Side-chain replacements in a nanobody against an Ancylobacter DUF6894 family protein

The target was a DUF6894 family protein from Ancylobacter, possibly a single domain of it: MPIYSFKWSGEELPTEVDLPDEHAAWSEAVMTLGQMLRELDGSFPTEGELEMEVQSETGATVGWISVKTGKGRPPSTHQE

The starting nanobody, numbered sequentially rather than by an antibody scheme, was: QVQLQESGGGLVQAGGSLRLSCAASGSTSSIISTGWYRQAPGKEREFVAGIQVSGLTYYADSVKGRFTISRDNDTVYLQMNSLKPEDTAVYYCAAEAVNLSSNAYVGTYWGQGTQVTVSS

All structures and changes in binding came from prediction, not from measurement.

The first mutant, Y58K/Y105F, seemed to diminish predicted affinity sharply, and it could not be placed reliably on the target. In the parent sequence, Y58 of CDR2 had rested on target strand residues T15 and V17, while Y105 of CDR3 only grazed target S9, G10 and L50. Exchanging the well-seated ring at 58 for a flexible, charged chain was the likelier cause.

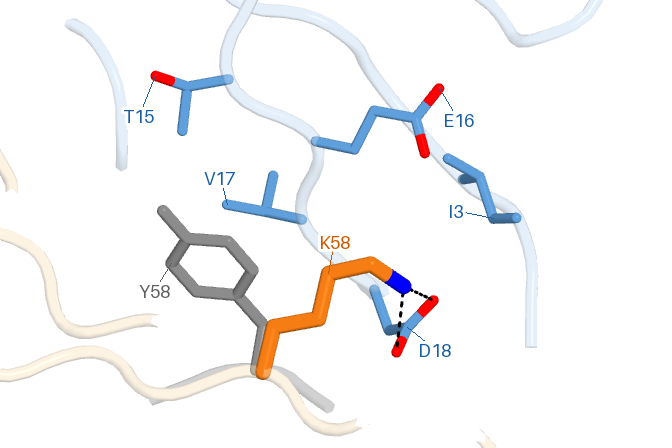
Y58K near target T15, E16, V17 and D18, with the old side chain gray, the new one orange and target residues blue. Only one of the repeated predictions is pictured each time, with dashes for its possible hydrogen bonds; only those that persist from model to model count as bonds in the text.

The L100E/N103V mutant, set against the parent sequence, was a weaker binder in the model. L100 of CDR3 had nestled against target L40, S43 and P45, whereas glutamate hardly reached L40 and P45. Position 103 only skimmed target E49 with either side chain, and binder A104 lost its contact with target L50. A carboxylate probably made a poor substitute for leucine on this largely nonpolar patch.

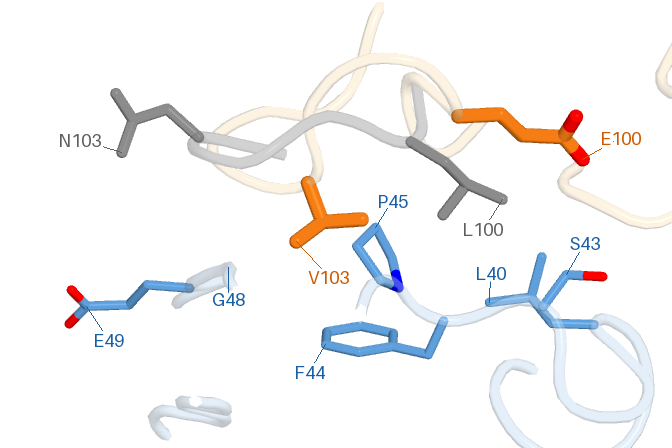
L100E/N103V near target L40, S43, F44, P45, G48 and E49.

E96D/S101D, both in CDR3, seemed not to matter for predicted binding. The shorter aspartate at 96 gave up packing against target E11 but still held a negative charge near it, so the likely repulsion remained. Position 101 went from a faint contact with target P45 to none that persisted. The starting design remained the parent sequence.

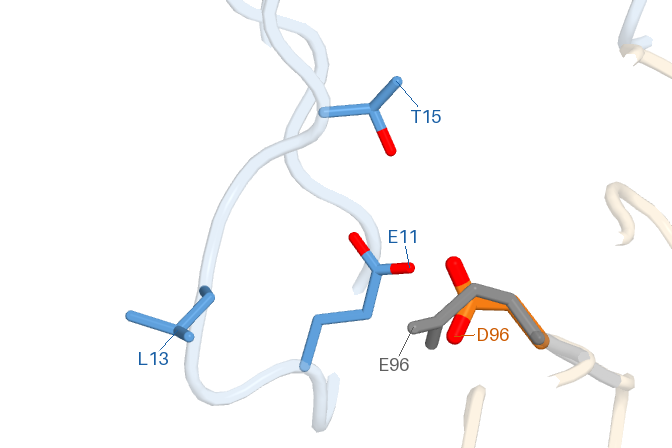
E96D near target E11, L13 and T15.

Introduced into the binder, Q52Y/Y105N gave a computed affinity that was roughly conserved. Q52 of CDR2 had only brushed target T15, E28 and T32. Tyrosine settled against F6, T15 and T32 and hydrogen-bonded to W8, while binder N105 bonded to target S9. Binder S54 and E96 also gained hydrogen bonds, but V53, S54 and A104 lost packing against target T32, M31 and L50, respectively. Gains and losses may have cancelled, and neither replacement was kept.

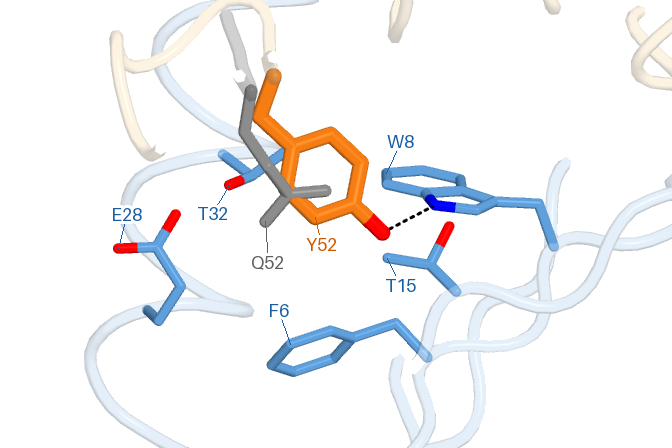
Q52Y near target F6, W8, T15, E28 and T32.

The predicted effect of Q52Y/S101Y on binding was detrimental. Y52 again lay against target F6, T15 and T32, this time without the bond to W8, and Y101 found no lasting partner. Binder V53, S54 and A104 lost the same packing as in the previous mutant, now without new hydrogen bonds in return. This suggested that tyrosine at 52 filled space at some cost to its neighbors.

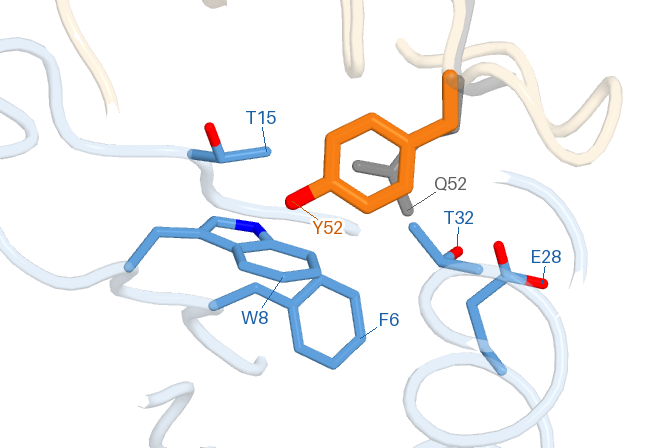
Q52Y near target F6, W8, T15, E28 and T32.

Q52F/V53I seemed to enhance predicted affinity. Where glutamine had been loosely held, phenylalanine fitted against target F6, T15, V17 and E28. V53 had leaned on target helix residues T32, Q35 and M36, and isoleucine met T32, Q35 and E39. Binder L56 lost contact with target V17, and binder E96 with target E11. A ring without a hydroxyl plausibly suited the space between the target's strands and helix, although the isoleucine may have contributed too. This mutant became the parent sequence.

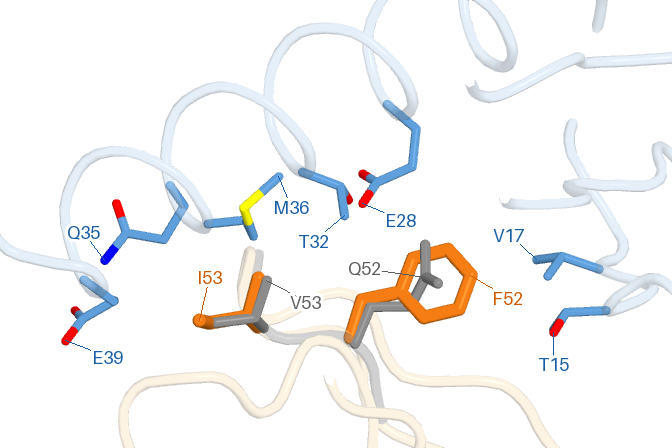
Q52F/V53I near target T15, V17, E28, T32, Q35, M36 and E39.

The F52T/A104Y mutant was modelled as a much weaker binder than its parent. Threonine kept only slight contact with target T15 and E28, leaving F6 and V17 behind. In CDR3, A104 had touched target F44 and L50, and tyrosine spread further over P45, E47, G48 and E49, bonding to the E47 backbone. Binder L100 meanwhile lost target S43. The wider CDR3 contact apparently could not offset removal of the ring at 52, or carried a cost of its own.

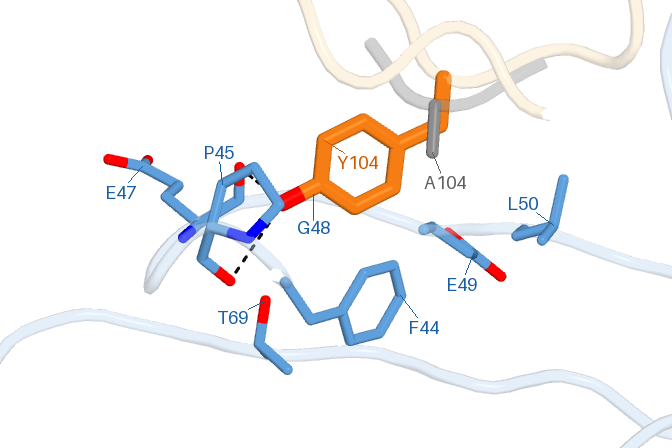
A104Y near target F44, P45, E47, G48, E49 and L50.

S29N/F52K appeared to hurt binding in the prediction. In CDR1, N29 turned a marginal contact with target E39 and L40 into a hydrogen bond to the E39 backbone. K52 lay along target T15 and E28 but missed F6 and V17, and it formed no salt bridge with E28. As with threonine, the loss of those nonpolar contacts was the more plausible explanation.

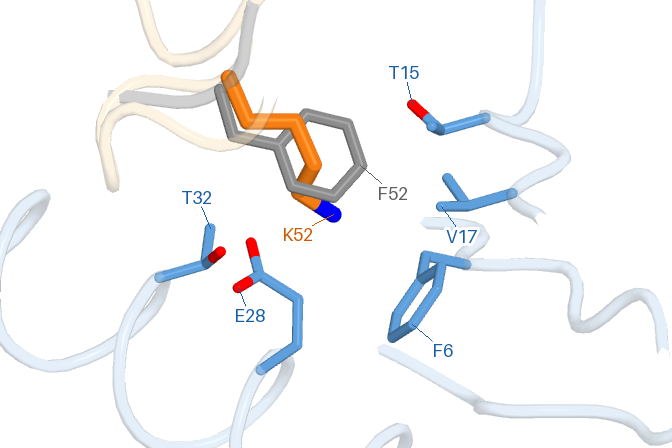
F52K near target F6, T15, V17, E28 and T32.

With I32D/L100E in the binder, computed affinity was severely compromised, and no dependable binding mode emerged. I32 of CDR1 had sat against target W8 and M36, and binder L100 against target L40 and S43. Both replacements brought a carboxylate to a mostly hydrophobic surface, where shedding its water would probably have gone unrewarded.

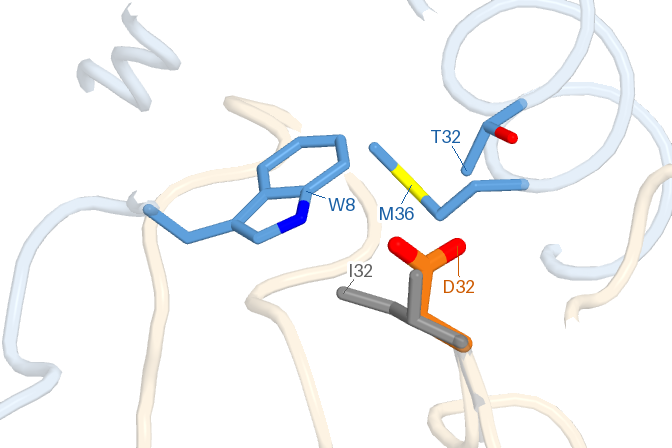
I32D, laid onto the parent's pose, near target W8, T32 and M36.

The modelled effect of Y58N/Y105R was strongly detrimental. N58 kept contact with target V17 and bonded to the E16 backbone, but no longer covered T15. R105 was as loosely engaged with target S9 and G10 as tyrosine had been. Among other shifts, binder S54, L56 and V98 lost packing against target M31, L19 and L50, respectively. A hydrogen bond seemed a poor trade for the ring at 58.

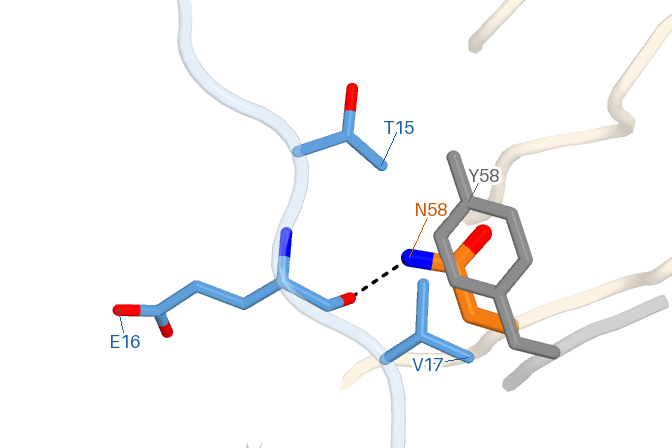
Y58N near target T15, E16 and V17.

S54V/L100I seemed to diminish predicted affinity greatly. S54 of CDR2 had hydrogen-bonded to target E28 and touched M31, a bond that a valine side chain could not make. The nanobody adopted a different pose, with V54 among target F6, W8, E28 and T32 and its backbone bonded to W8. Binder I100 lay at target L19, away from L40 and S43. These contacts reflected a rearranged complex and said little about either side chain's local fit.

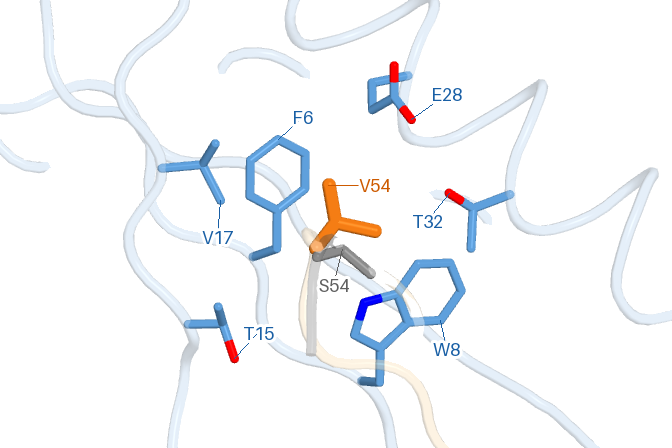
S54V, with the old binder laid onto the new pose, near target F6, W8, T15, V17, E28 and T32.

Against the parent sequence, F52V/I53L was predicted to be a far weaker binder, and its position on the target was uncertain. Both side chains stayed hydrophobic, but valine was probably too short to span target F6, T15, V17 and E28 as phenylalanine had. Leucine also changed the branching of the side chain facing target T32, Q35 and E39. Hydrophobicity alone did not appear sufficient here.

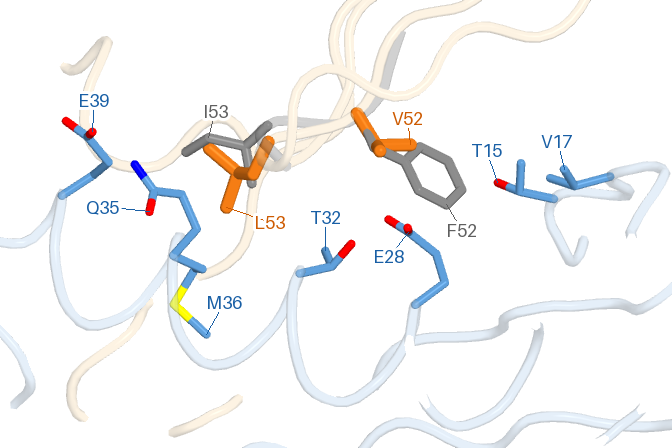
F52V/I53L, laid onto the parent's pose, near target T15, V17, E28, T32, Q35, M36 and E39.

L56Q/Y58W, both in CDR2, appeared to hurt predicted binding badly. Q56 retained leucine's contacts with target L19 and E28, and W58 retained those with T15 and V17 while adding a bond to the E16 backbone. The contacts did not explain the result.

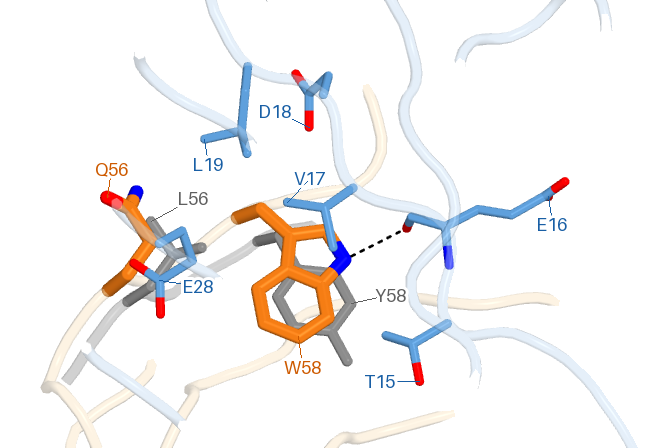
L56Q/Y58W near target T15, E16, V17, D18, L19 and E28.

Introduced into the parent sequence, S54G/S102D gave an expected affinity that was compromised. Glycine gave up both the hydrogen bond to target E28 and the contact with M31. D102 in CDR3 stayed peripheral, grazing target P45 and E47, and binder V98 lost target L50. The missing serine hydroxyl was a likely cause, though an added negative charge near E47 may also have counted.

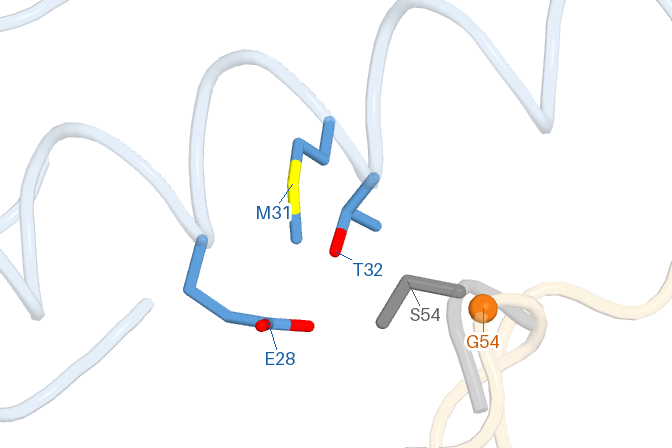
S54G near target E28, M31 and T32.

The computed effect of E96K/A104L was favorable. Lysine at 96 replaced the like-charge pairing with a salt bridge to target E11, packed against that residue and hydrogen-bonded to T15. Leucine at 104 kept alanine's contacts with target F44 and L50 and extended to P45, G48 and E49. Binder Y105 settled onto target S9 and G10, while V98 lost target L50 and L100 lost S43. Charge complementarity and fuller packing were both plausible contributors, and the pair was carried into the parent sequence.

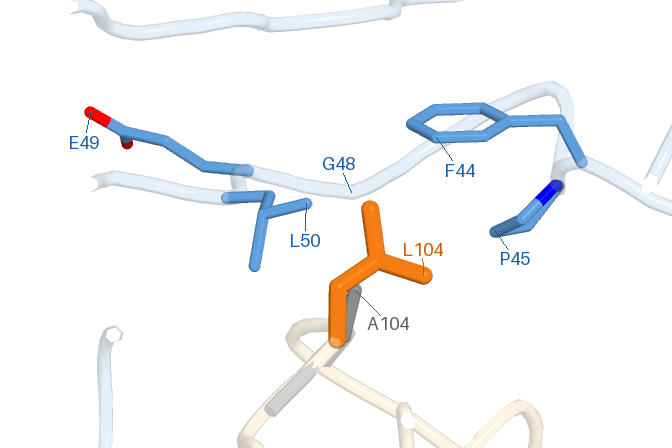
A104L near target F44, P45, G48, E49 and L50.

Y58M/L100I seemed to lower predicted affinity steeply. M58 still met target T15 and V17, and I100 reached S43 and P45 as well as L40, so local contacts did not account for the drop. Elsewhere, binder F52 lost target F6 and binder Y105 lost S9 and G10, although V98 regained L50. The altered shapes may have shifted how the loops were seated.

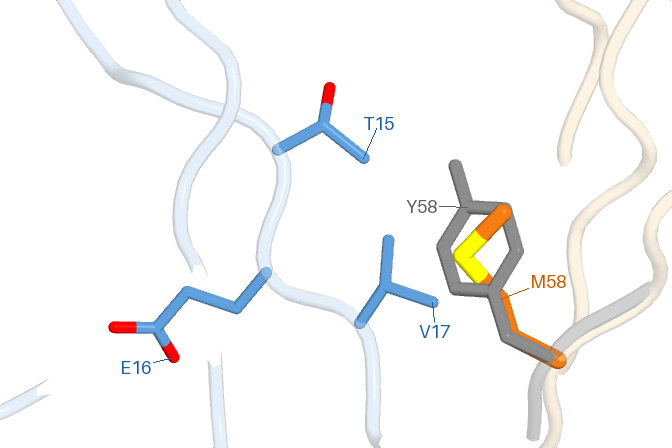
Y58M near target T15, E16 and V17.

The Y105R/G107S mutant was a stronger binder than its parent in the model. R105 kept contact with target G10 but not S9, and position 107 of CDR3 had no persistent target contact before or after. Binder S54 gained a hydrogen bond to target T32, and binder I32 lost M36. These contacts did not clearly explain the gain, which may have involved loop conformation or added positive charge near an acidic target. The result also suggested that Y58N had been the main liability in Y58N/Y105R, though the backgrounds differed. Both replacements joined the parent sequence.

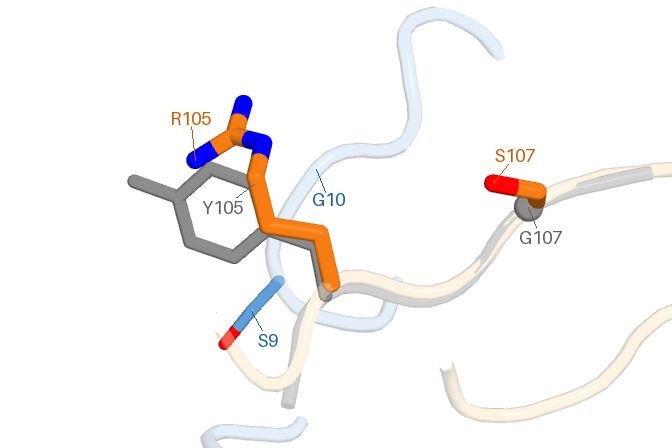
Y105R/G107S near target S9 and G10.

S54Q/L100G looked harmful to predicted binding. Q54 preserved serine's hydrogen bonds to target E28 and T32 and its packing against M31 and T32, and it added a bond to the E28 backbone. G100, lacking a side chain, let go of target L40. Neighboring contacts shifted both ways, with binder I32 regaining target M36 as I53 lost it. Loss of the leucine was the simpler explanation, but a cost from the longer glutamine could not be excluded.

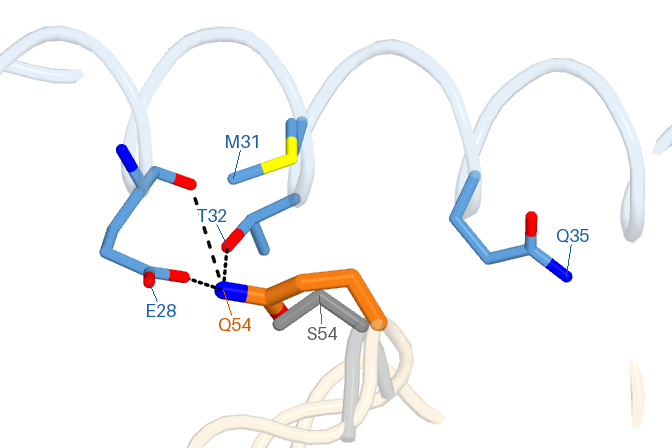
S54Q near target E28, M31, T32 and Q35.

With S54K/R105K introduced, modelled affinity was heavily compromised. K54 lay against target M31 and Q35, losing the hydrogen bonds to E28 and T32 without forming a salt bridge. Neighboring binder I53 came away from target T32 and M36. K105 touched target G10 as arginine had, which pointed to the disturbed CDR2 contacts as the likelier cause.

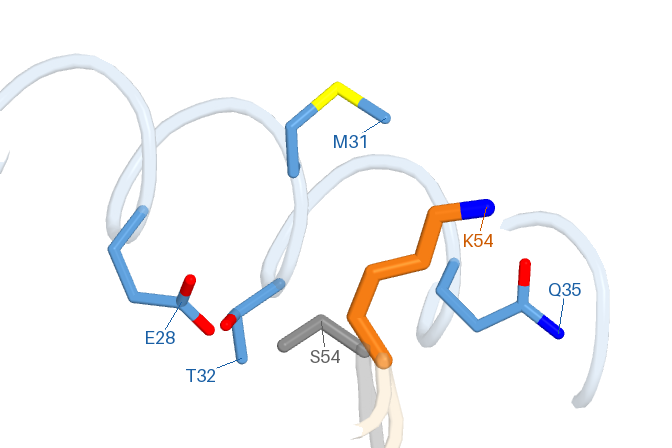
S54K near target E28, M31, T32 and Q35.

The best design overall carried Q52F/V53I/E96K/A104L/Y105R/G107S. It was predicted to bind far better than the starting nanobody, with a confidently modelled interface, and its sequence was: QVQLQESGGGLVQAGGSLRLSCAASGSTSSIISTGWYRQAPGKEREFVAGIFISGLTYYADSVKGRFTISRDNDTVYLQMNSLKPEDTAVYYCAAKAVNLSSNLRVSTYWGQGTQVTVSS

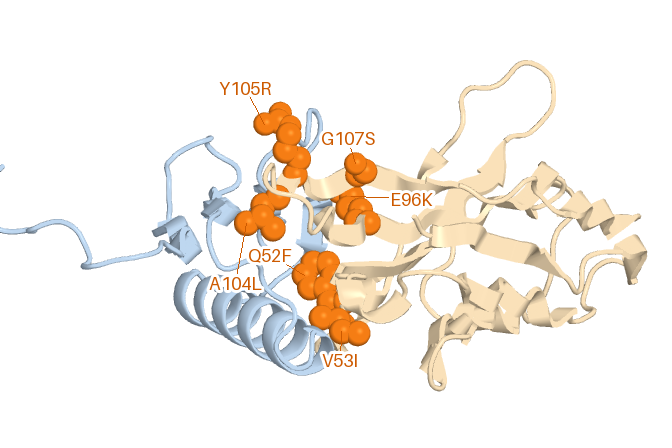
The final complex, with the target pale blue, the binder pale orange and side chains that differ from the start shown as orange spheres.

Because replacements came in pairs, the preferences at single positions remained inferences. In CDR2, the predictions favored phenylalanine at 52 against target F6, T15, V17 and E28, isoleucine at 53 along the target helix, and a small hydrogen-bonding serine at 54 for target E28 and T32. They also favored keeping L56 beside target L19 and Y58 over target T15 and V17. Every mutant that replaced Y58 was predicted to be far weaker, even with another aromatic residue.

In CDR3, the predictions favored lysine at 96 opposite target E11, leucine at 100 against target L40, and leucine at 104 across target F44, P45 and L50, together with the less readily explained R105/S107 pair. Binder I32 and V106 against target W8, V98 against M36 and L50, the backbone bond from V106 to target S9, and the salt bridge from framework K64 to target D18 completed the main contacts. The predictions argued against acidic side chains on the hydrophobic patches, small or charged residues at 52, and replacing S54 or L100. An extra hydrogen bond seldom appeared to make up for lost packing.